Nanobody substitutions against a DUF2750 protein

The target was the DUF2750 domain-containing protein from Geodermatophilus sp. TF02-6.

Target sequence: MHQGPQRRSPVPQERLWRQVAAQRGLWGWGDADGVVPWSDDEGREAVPLWTSPEPAEAESRAGAEPGEAPVFLDLDTLLDAVGDWLAAGVTLATLRSEDGRRLPVPLGPS

Starting nanobody, numbered sequentially along the chain: QVQLVESGGGLVQAGGSLRLSCAASGSISDIIFLGWYRQAPGKQRELVAAIFIGILLMYADSVKGRFTLSRDNAKNTVYLQMNSLKPEDTAVYYCNVYDENDYWGQGTQVTVSS

Here is the predicted structure of the unmutated complex.
């Protein structure tokens, strides 16, 4: 019997993180200057992130400004961007899960 | 290229605390994914806590507010601080690191008695 975890059939959350690690980055919505946070009805800000550009487009196009599009943020860009977001007081991202729900993801140390 | 050695498991009463450690043989500062999984007998493994390159922290809903993932780059070690432990936290806990390859520790048993 195996002692460790099975590697043949990842669980749903594992597939999400393995996809992100394999593609070495995440998609956001924005322009050449970067991605922008979304605000909820209470003014709380979070950066929306996706594992692929299609859902980013589907969720963001209706309210988009000219020149906005899906933006791929590679690992180095993500690290720099988190620094900027934290400096601006944005401490939360959301990531669309495999089942379509948005997962709140704290940025940096919590 | 990375070897992982887990420690810190054991028997603890409900409400107690444990800190798991995962010591890496190489630098962990460039690792894409660091995480802890657990697997109880007869169940699928589940992701407990993860850091994606130090910027995205994720916790399972069942441990949120009770468990804290951290790292000490000087010691090449990842920690899982587990507070307010419950019997349902009983499992073998595995450290996982992903870069181009998967690296897994051997697992450390955590048993929470009521």
């Amino acid at each position: 019997m195996h002692q460790g975890p099975q590697r043949r059939s990842p669980v749903p959350q594992e597939r999400l993180w393995r996809q992100v690690a394999a593609q070495r980055g995440l998609w956001g919505w924005g322009d050449a200057d970067g991605v922008v946070p979304w605000s909820d009805d209470e003014g709380r800000e979070a950066v929306p992130l996706w594992t692929s550009p299609e859902p980013a487009e589907a969720e963001s196009r209706a309210g988009a400004e000219p020149g906005e599009a899906p933006v791929f943020l590679d690992l180095d860009t993500l690290l720099d961007a988190v620094g900027d977001w934290l400096a601006a007081g944005v401490t939360l991202a959301t990531l669309r899960s495999e089942d379509g729900r948005r997962l709140p993801v704290p940025l940096g140390p919590s | 290229q990375v070897q992982l050695v887990e420690s810190g498991g054991g028997l603890v009463q409900a409400g107690g605390s444990l800190r798991l450690s995962c010591a890496a043989s190489g630098s962990i500062s460039d690792i894409i994914f660091l995480g802890w999984y657990r697997q109880a007998p007869g169940k699928q493994r589940e992701l407990v806590a993860a850091i994606f390159i130090g910027i995205l922290l994720m916790y399972a809903d069942s441990v949120k507010g009770r468990f804290t993932l951290s790292r000490d780059n000087a010691k090449n070690t990842v920690y899982l601080q587990m507070n307010s432990l419950k019997p349902e936290d009983t499992a073998v806990y595995y450290c996982n690191v992903y870069d181009e390859n998967d690296y897994w520790g051997q697992g450390t048993q955590v048993t929470v008695s009521s």

Every structure and every change in binding here was a computed prediction, and none was checked by measurement.

Step 1. We began with two substitutions in the binder, isoleucine 53 to phenylalanine in CDR2 and aspartate 102 to arginine in CDR3. Neither old residue had known partners, since the starting nanobody could not be placed reliably on the target. Swapping in this pair was predicted to leave it a weaker binder. The variant could not be placed either, so contacts offered no explanation. The starting design remained the parent sequence, meaning the best so far.

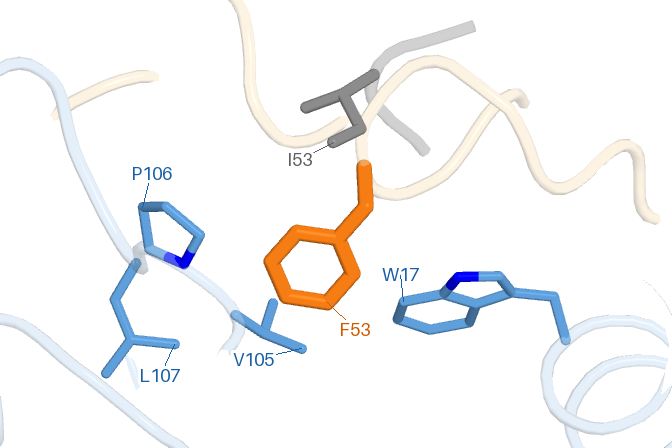
Isoleucine 53 to phenylalanine near target Trp17 and Val105 to Leu107, with the old binder laid onto the new pose, the old side chain gray, the new one orange and target residues blue. The close-ups each come from a single predicted structure, whose polar contacts are dashed; the text follows the consensus of the predictions, so the two can differ.

Step 2. Next came phenylalanine 52 to valine in CDR2 and asparagine 101 to glutamate in CDR3, again with no known contacts to go on. When it came to this pair, predicted binding got much better. A defined pose appeared, with Val52 against Trp17, Val20 and Ala21 on a target helix, while Glu101 found no lasting partner. The small, nonpolar valine may have fitted where a ring could not, though neither substitution was tested alone. Both entered the parent sequence.

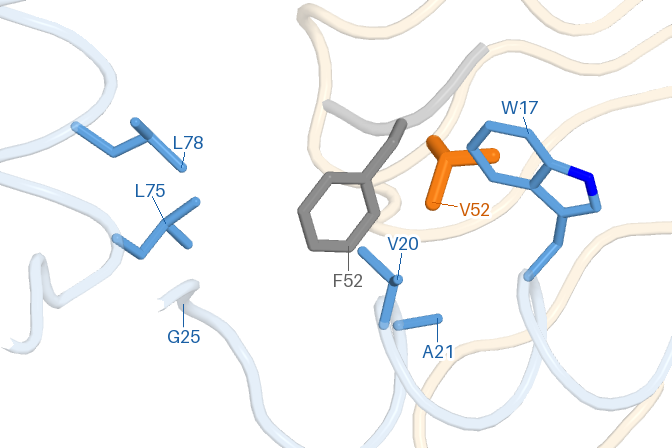
Phenylalanine 52 to valine, with target Trp17, Val20, Ala21, Leu75 and Leu78.

Step 3. We changed isoleucine 53 to alanine. The isoleucine had rested against the target's Val20, Leu26 and Leu75. As for this substitution, the binder ended up binding far worse in the prediction. Ala53 only grazed target Leu75 and Leu78, and the binder's Ile32, Phe33 and Val52 lost contacts too. A methyl group was probably too small to fill this hydrophobic patch, so the isoleucine stayed.

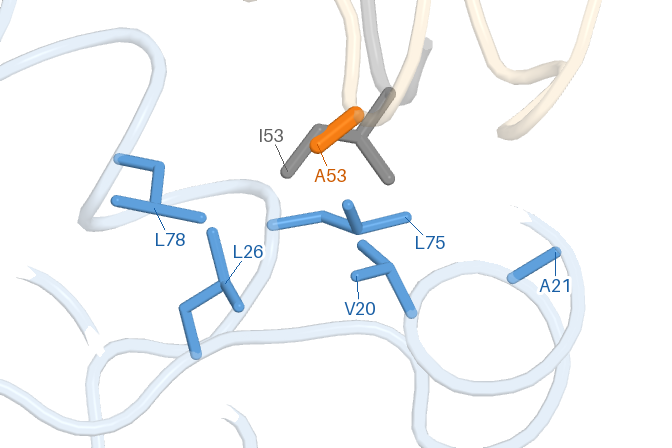
Isoleucine 53 to alanine, with target Val20, Leu26, Leu75 and Leu78.

Step 4. In CDR2 we changed glycine 54 to lysine and leucine 57 to tyrosine. Gly54 had brushed target Pro109. Leu57 had lain against target Pro106, Gly108 and Pro109, with a backbone hydrogen bond to Pro106. Scoring the pair suggested essentially unchanged binding. Lys54 reached target Leu75 and Leu79, and Tyr57 kept the backbone bond. Binder Tyr59 gained a hydrogen bond to the Pro109 backbone, but binder Arg45 lost its salt bridge to target Glu14. Gains and losses may have cancelled, and neither substitution was kept.

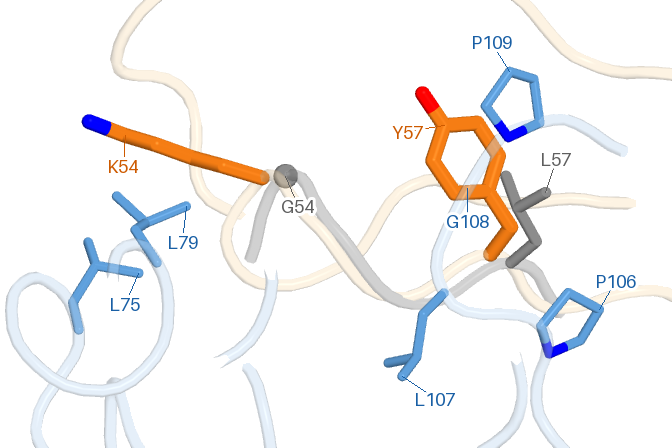
Glycine 54 to lysine and leucine 57 to tyrosine, with target Leu75, Leu79 and Pro106 to Pro109.

Step 5. We paired isoleucine 55 to leucine, in CDR2, with aspartate 102 to leucine. Ile55 had sat against the target's helical Leu78, Leu79 and Val82, its backbone hydrogen-bonded to that of Gly108. Asp102 had formed a salt bridge with target Arg18. Engineered into the parent sequence, the pair greatly loosened predicted binding. No reliable pose remained. Removing the charge, reshaping the hydrophobic side chain, or both could have been responsible, and we kept neither.

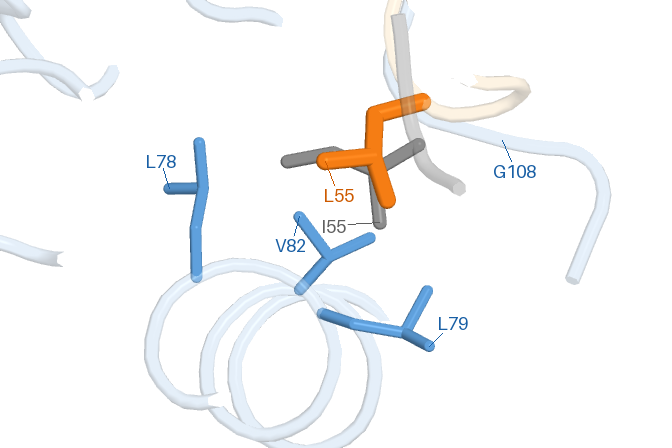
Isoleucine 55 to leucine, with target Leu78, Leu79, Val82 and Gly108.

Step 6. In CDR3 we changed tyrosine 98 to valine. The tyrosine had leaned on target Ala21. For this variant, the computed strength of binding shrank. Val98 made no consistent contact, and the binder's Phe33 also slipped off Ala21. The ring had perhaps both reached the helix and supported its neighbour, and it stayed.

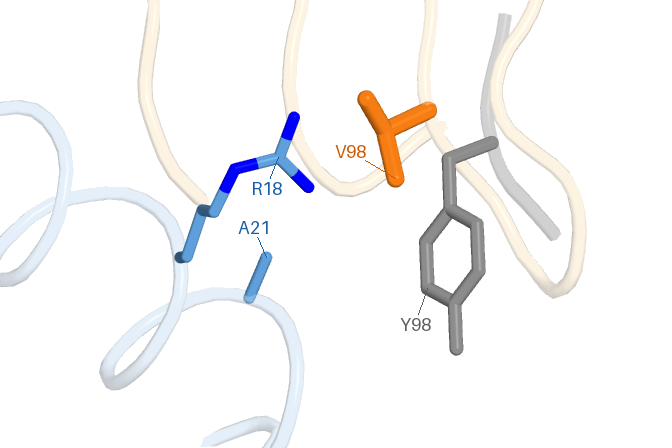
Tyrosine 98 to valine, with target Arg18 and Ala21.

Step 7. Moving to CDR1, we changed isoleucine 32 to valine and phenylalanine 33 to tyrosine. Ile32 had touched target Ala21 and Arg24, and Phe33 had touched Trp17 and Ala21. Swapping in both was predicted to leave an about equally good binder. Val32 kept the same partners, Tyr33 lay against target Trp17 and Arg18, and binder Val52 lost Ala21. These conservative substitutions apparently preserved enough of the packing, but the parent sequence stood.

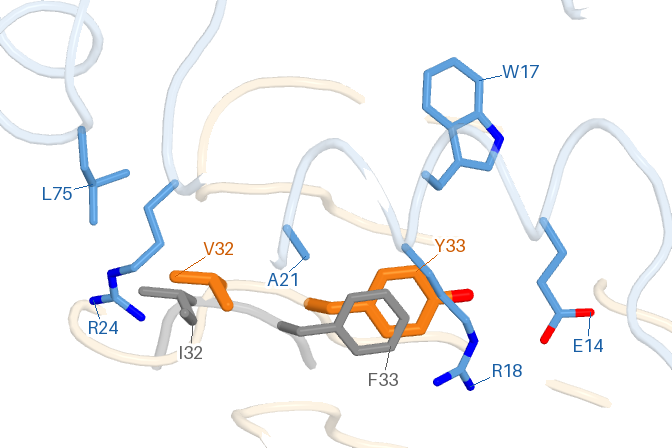
Isoleucine 32 to valine and phenylalanine 33 to tyrosine, with target Trp17, Arg18, Ala21 and Arg24.

Step 8. We changed leucine 56 to isoleucine in CDR2, where the leucine had spanned the target's helical Trp17 and its strand residue Val105. Now, with this substitution, predicted binding got worse. Ile56 retained only Trp17, and next door the binder's Ile55 lost target Val82 and its backbone bond to Gly108. Branching closer to the backbone probably shortened the reach and disturbed the loop, so the leucine remained.

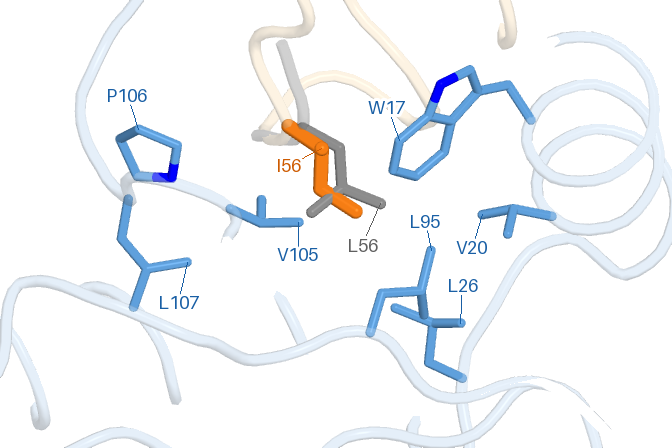
Leucine 56 to isoleucine, with target Trp17, Val20, Leu26 and Val105.

Step 9. We then changed aspartate 102 to glutamate, at the salt bridge with target Arg18. As for this substitution, the modelled binder ended up binding worse. The bridge survived, but the binder's Phe33 and Val52 both lost target Ala21. The extra methylene may have nudged the binder away from the helix, suggesting that length mattered as well as charge. We retained the aspartate.

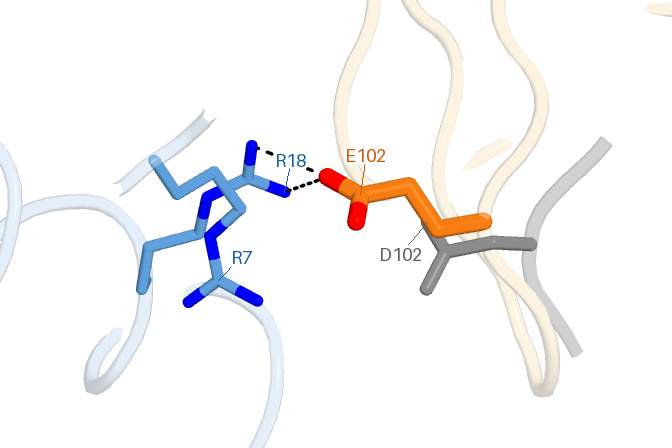
Aspartate 102 to glutamate, with target Arg7 and Arg18.

Step 10. We combined leucine 56 to tyrosine with leucine 57 to lysine. Leu56 had contacted target Trp17 and Val105, while Leu57 had held Pro106, Gly108 and Pro109. Scoring this pair suggested poorer binding. The pose shifted, and although Tyr56 added target Pro106, Lys57 lost its hold, backbone bond included. Binder Arg45 also lost its bridge to target Glu14. A charged side chain may have suited the proline-rich stretch poorly, but the two effects could not be separated. Both were dropped.

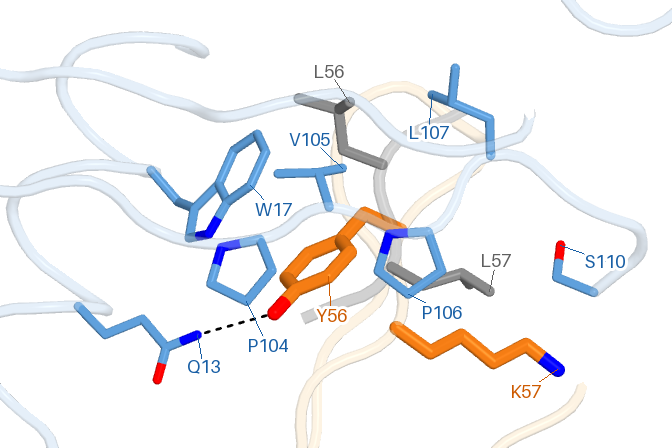
Leucine 56 to tyrosine and leucine 57 to lysine, with target Trp17 and Pro104 to Leu107.

Step 11. Still in CDR2, we changed glycine 54 to serine and tyrosine 59 to leucine. Gly54 had just reached target Pro109, and Tyr59 had no regular partner. Engineered into the parent sequence, these substitutions loosened predicted binding. Ser54 skimmed target Pro109 and Ser110, and Leu59 stayed clear. Meanwhile, binder Ile55 lost target Leu79 and binder Leu57 lost its backbone bond to Pro106. Either substitution might have reshaped the loop indirectly, and neither went forward.

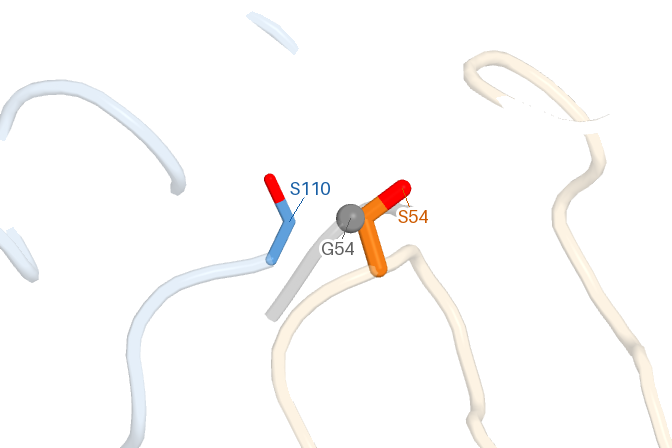
Glycine 54 to serine, with target Ser110.

Step 12. We changed valine 52 to glutamate, where the valine had nestled among target Trp17, Val20 and Ala21. For this variant, the predicted strength of binding shrank sharply. Glu52 still touched Trp17 and Val20 and even hydrogen-bonded to the Ala21 backbone, while binder Phe33 lost Ala21. That bond probably could not repay the cost of stripping water from a carboxylate in such nonpolar surroundings. The valine stayed.

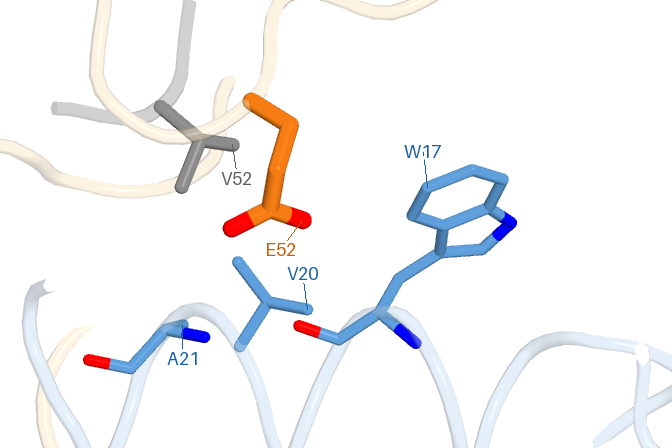
Valine 52 to glutamate, with target Trp17, Val20 and Ala21.

Step 13. Next was isoleucine 55 to glutamine. The isoleucine had covered target Leu78, Leu79 and Val82 and made the backbone bond to Gly108. Swapping in glutamine was predicted to leave a much weaker binder. Gln55 kept all of these but Leu78, and binder Ile53 gained target Gly25 and Leu78. Similar contacts thus hid different chemistry, since a polar amide was likely a poor match for this aliphatic surface. It was not kept.

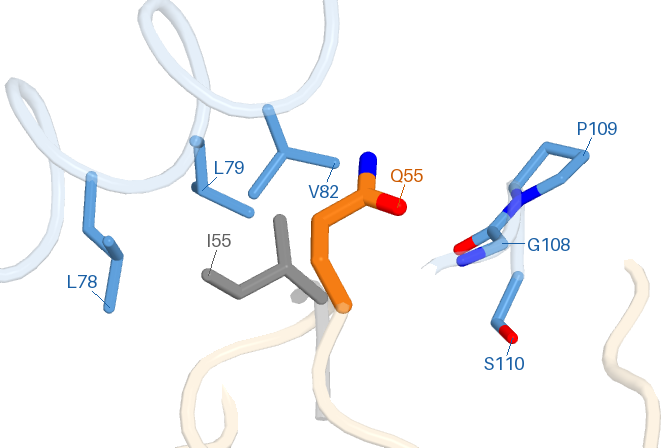
Isoleucine 55 to glutamine, with target Leu78, Leu79, Val82 and Gly108.

Step 14. We joined valine 52 to isoleucine with asparagine 96 to threonine, in CDR3. Val52 had touched target Trp17, Val20 and Ala21, and Asn96 had hydrogen-bonded to Arg18. When it came to this pair, computed binding got worse. Ile52 lost Ala21, Thr96 made no stable contact, and the binder's framework Tyr37 switched its hydrogen bond from target Arg18 to Trp17. Crowding at position 52 or weaker polar support around Arg18 could explain the result, and we took neither forward.

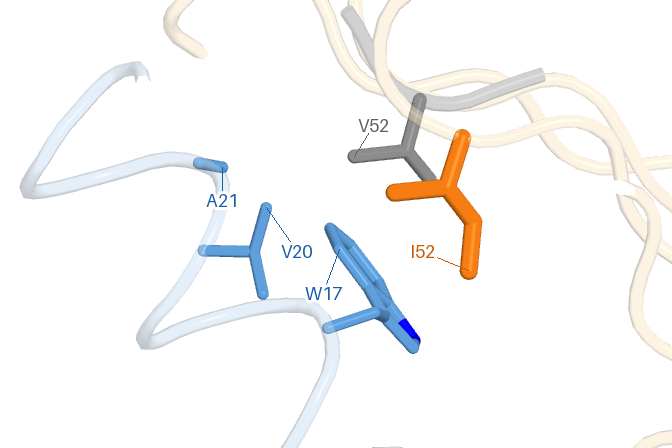
Valine 52 to isoleucine, with target Trp17, Val20 and Ala21.

Step 15. In CDR3 we changed tyrosine 98 to leucine and aspartate 99 to glycine. Tyr98 had rested on target Ala21, and Asp99 had lightly touched Arg24. As for this pair, the binder ended up binding far worse by prediction. Leu98 met target Trp17, Arg18 and Ala21, but Gly99 lost touch and the pose moved. Binder Phe33 and Val52 left Ala21, and Asn96 lost its bond to Arg18. Losing the ring or adding glycine's flexibility may have unsettled the loop, and both were discarded.

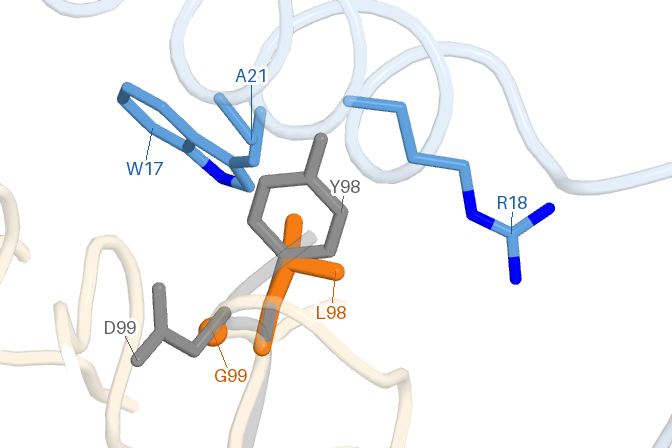
Tyrosine 98 to leucine and aspartate 99 to glycine near target Trp17, Arg18 and Ala21, with the old binder laid onto the new pose.

Step 16. We changed isoleucine 53 to leucine together with glycine 54 to lysine. Ile53 had lain against target Val20, Leu26 and Leu75, and Gly54 had grazed Pro109. Scoring these suggested better binding. Leu53 kept Val20 and Leu75 and traded Leu26 for Arg24 and Gly25, while Lys54 leaned on target Leu79, presumably through its methylenes. Improved packing may have outweighed the loss of binder Arg45's bridge to target Glu14. Neither substitution was isolated, so they shared the credit, and both entered the parent sequence.

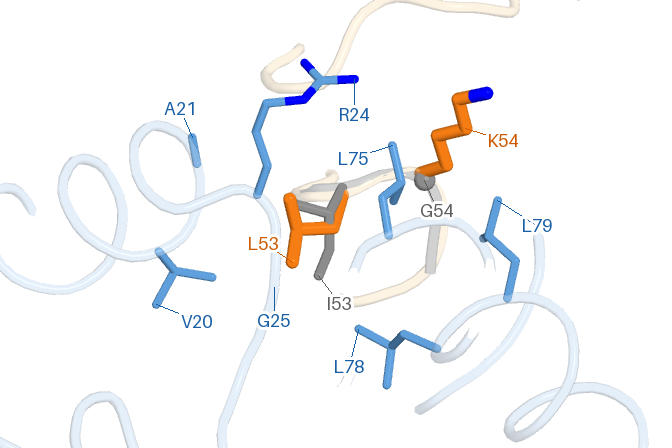
Isoleucine 53 to leucine and glycine 54 to lysine, with target Val20, Arg24, Gly25, Leu75 and Leu79.

Step 17. We revisited isoleucine 32 to valine, this time alone. The isoleucine still touched target Ala21 and Arg24. Engineered into the new parent sequence, the substitution roughly preserved predicted binding. Val32 kept Ala21 and let go of Arg24, suggesting that this contact contributed little. With nothing gained, the isoleucine stayed.

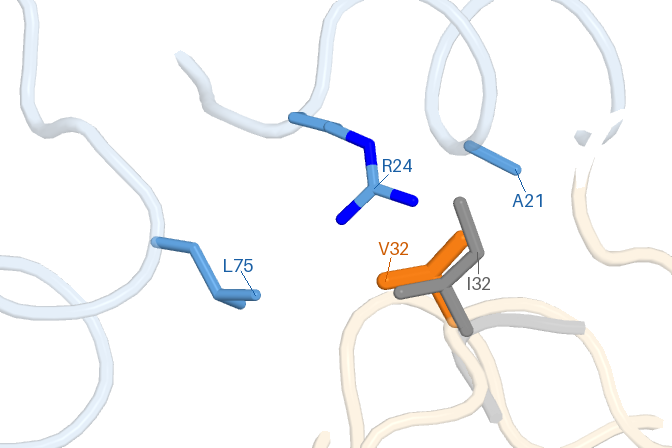
Isoleucine 32 to valine, with target Ala21, Arg24 and Leu75.

Step 18. We changed leucine 56 to phenylalanine, at the position between target Trp17 and Val105. For this variant, the computed strength of binding persisted at about the same level. Phe56 kept both partners and added target Leu26 and Leu78. However, binder Ile55 and Leu57 lost their backbone bonds to target Gly108 and Pro106. The ring seemed to buy packing at the expense of hydrogen bonds, and the leucine remained.

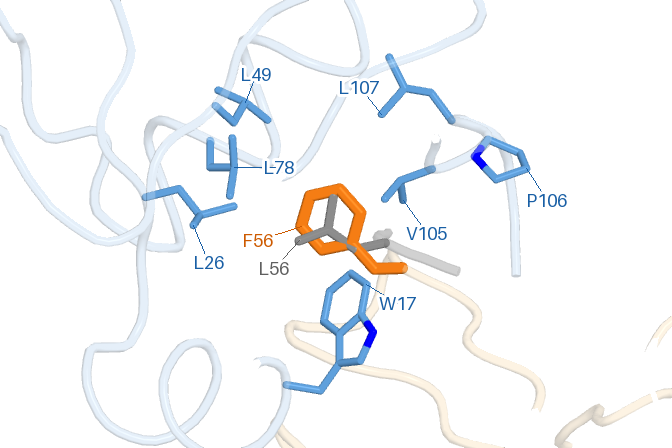
Leucine 56 to phenylalanine, with target Trp17, Leu26, Leu78, Val105 and Pro106.

Step 19. We changed isoleucine 55 to valine, where the isoleucine had met target Leu78, Leu79 and Val82 and bonded to the Gly108 backbone. Swapping in valine was predicted to leave a stronger binder. Val55 kept every one of these partners, so the contacts did not explain the gain. A smaller side chain that was still nonpolar and beta-branched may simply have fitted more easily. The substitution was kept.

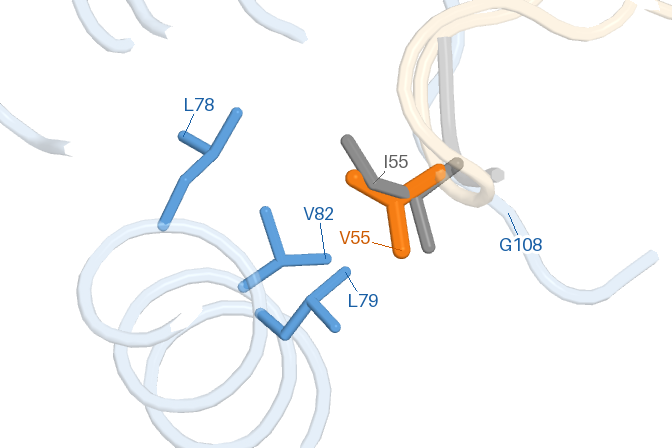
Isoleucine 55 to valine, with target Leu78, Leu79, Val82 and Gly108.

That variant was the best overall, with a confidently modelled interface and far better predicted binding than the start. It carried phenylalanine 52 to valine, isoleucine 53 to leucine, glycine 54 to lysine, isoleucine 55 to valine and asparagine 101 to glutamate.

Final nanobody: QVQLVESGGGLVQAGGSLRLSCAASGSISDIIFLGWYRQAPGKQRELVAAIVLKVLLMYADSVKGRFTLSRDNAKNTVYLQMNSLKPEDTAVYYCNVYDEEDYWGQGTQVTVSS

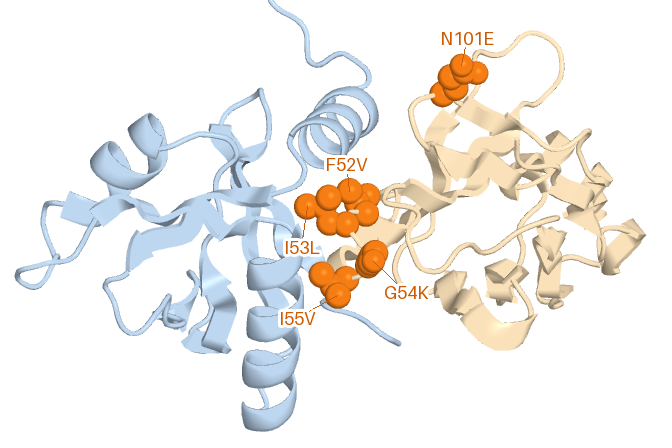
The whole final complex, with the target pale blue, the binder pale orange and the side chains that differ from the start as orange spheres.

So what did this target want? The predictions favored a largely hydrophobic CDR2 with carefully sized side chains. That meant a valine at binder position 52 against target Trp17, Val20 and Ala21, a leucine at 53 reaching Val20 and Leu75, and a valine at 55 against Leu78, Leu79 and Val82, with Lys54 alongside on Leu79. Position 56 needed enough reach to span target Trp17 and Val105, which leucine provided while sparing the backbone bonds from binder Val55 and Leu57 to target Gly108 and Pro106.

Around that core, the predictions favored polar partners for the target's charges. Binder Asp102, Asn96 and Tyr37 met target Arg18, while Tyr37 and Arg45, its salt bridge restored in the final model, met Glu14. CDR1 tolerated conservative substitutions at 32 and 33, and position 98 did best as tyrosine.

The things to avoid, by these predictions, were charged or polar side chains like Glu52 and Gln55 on the hydrophobic patches, an undersized residue at 53, isoleucine at 56 and a longer acid at 102. Extra contacts were no guarantee of better predicted binding when they displaced the packing on target Ala21 or the backbone hydrogen bonds.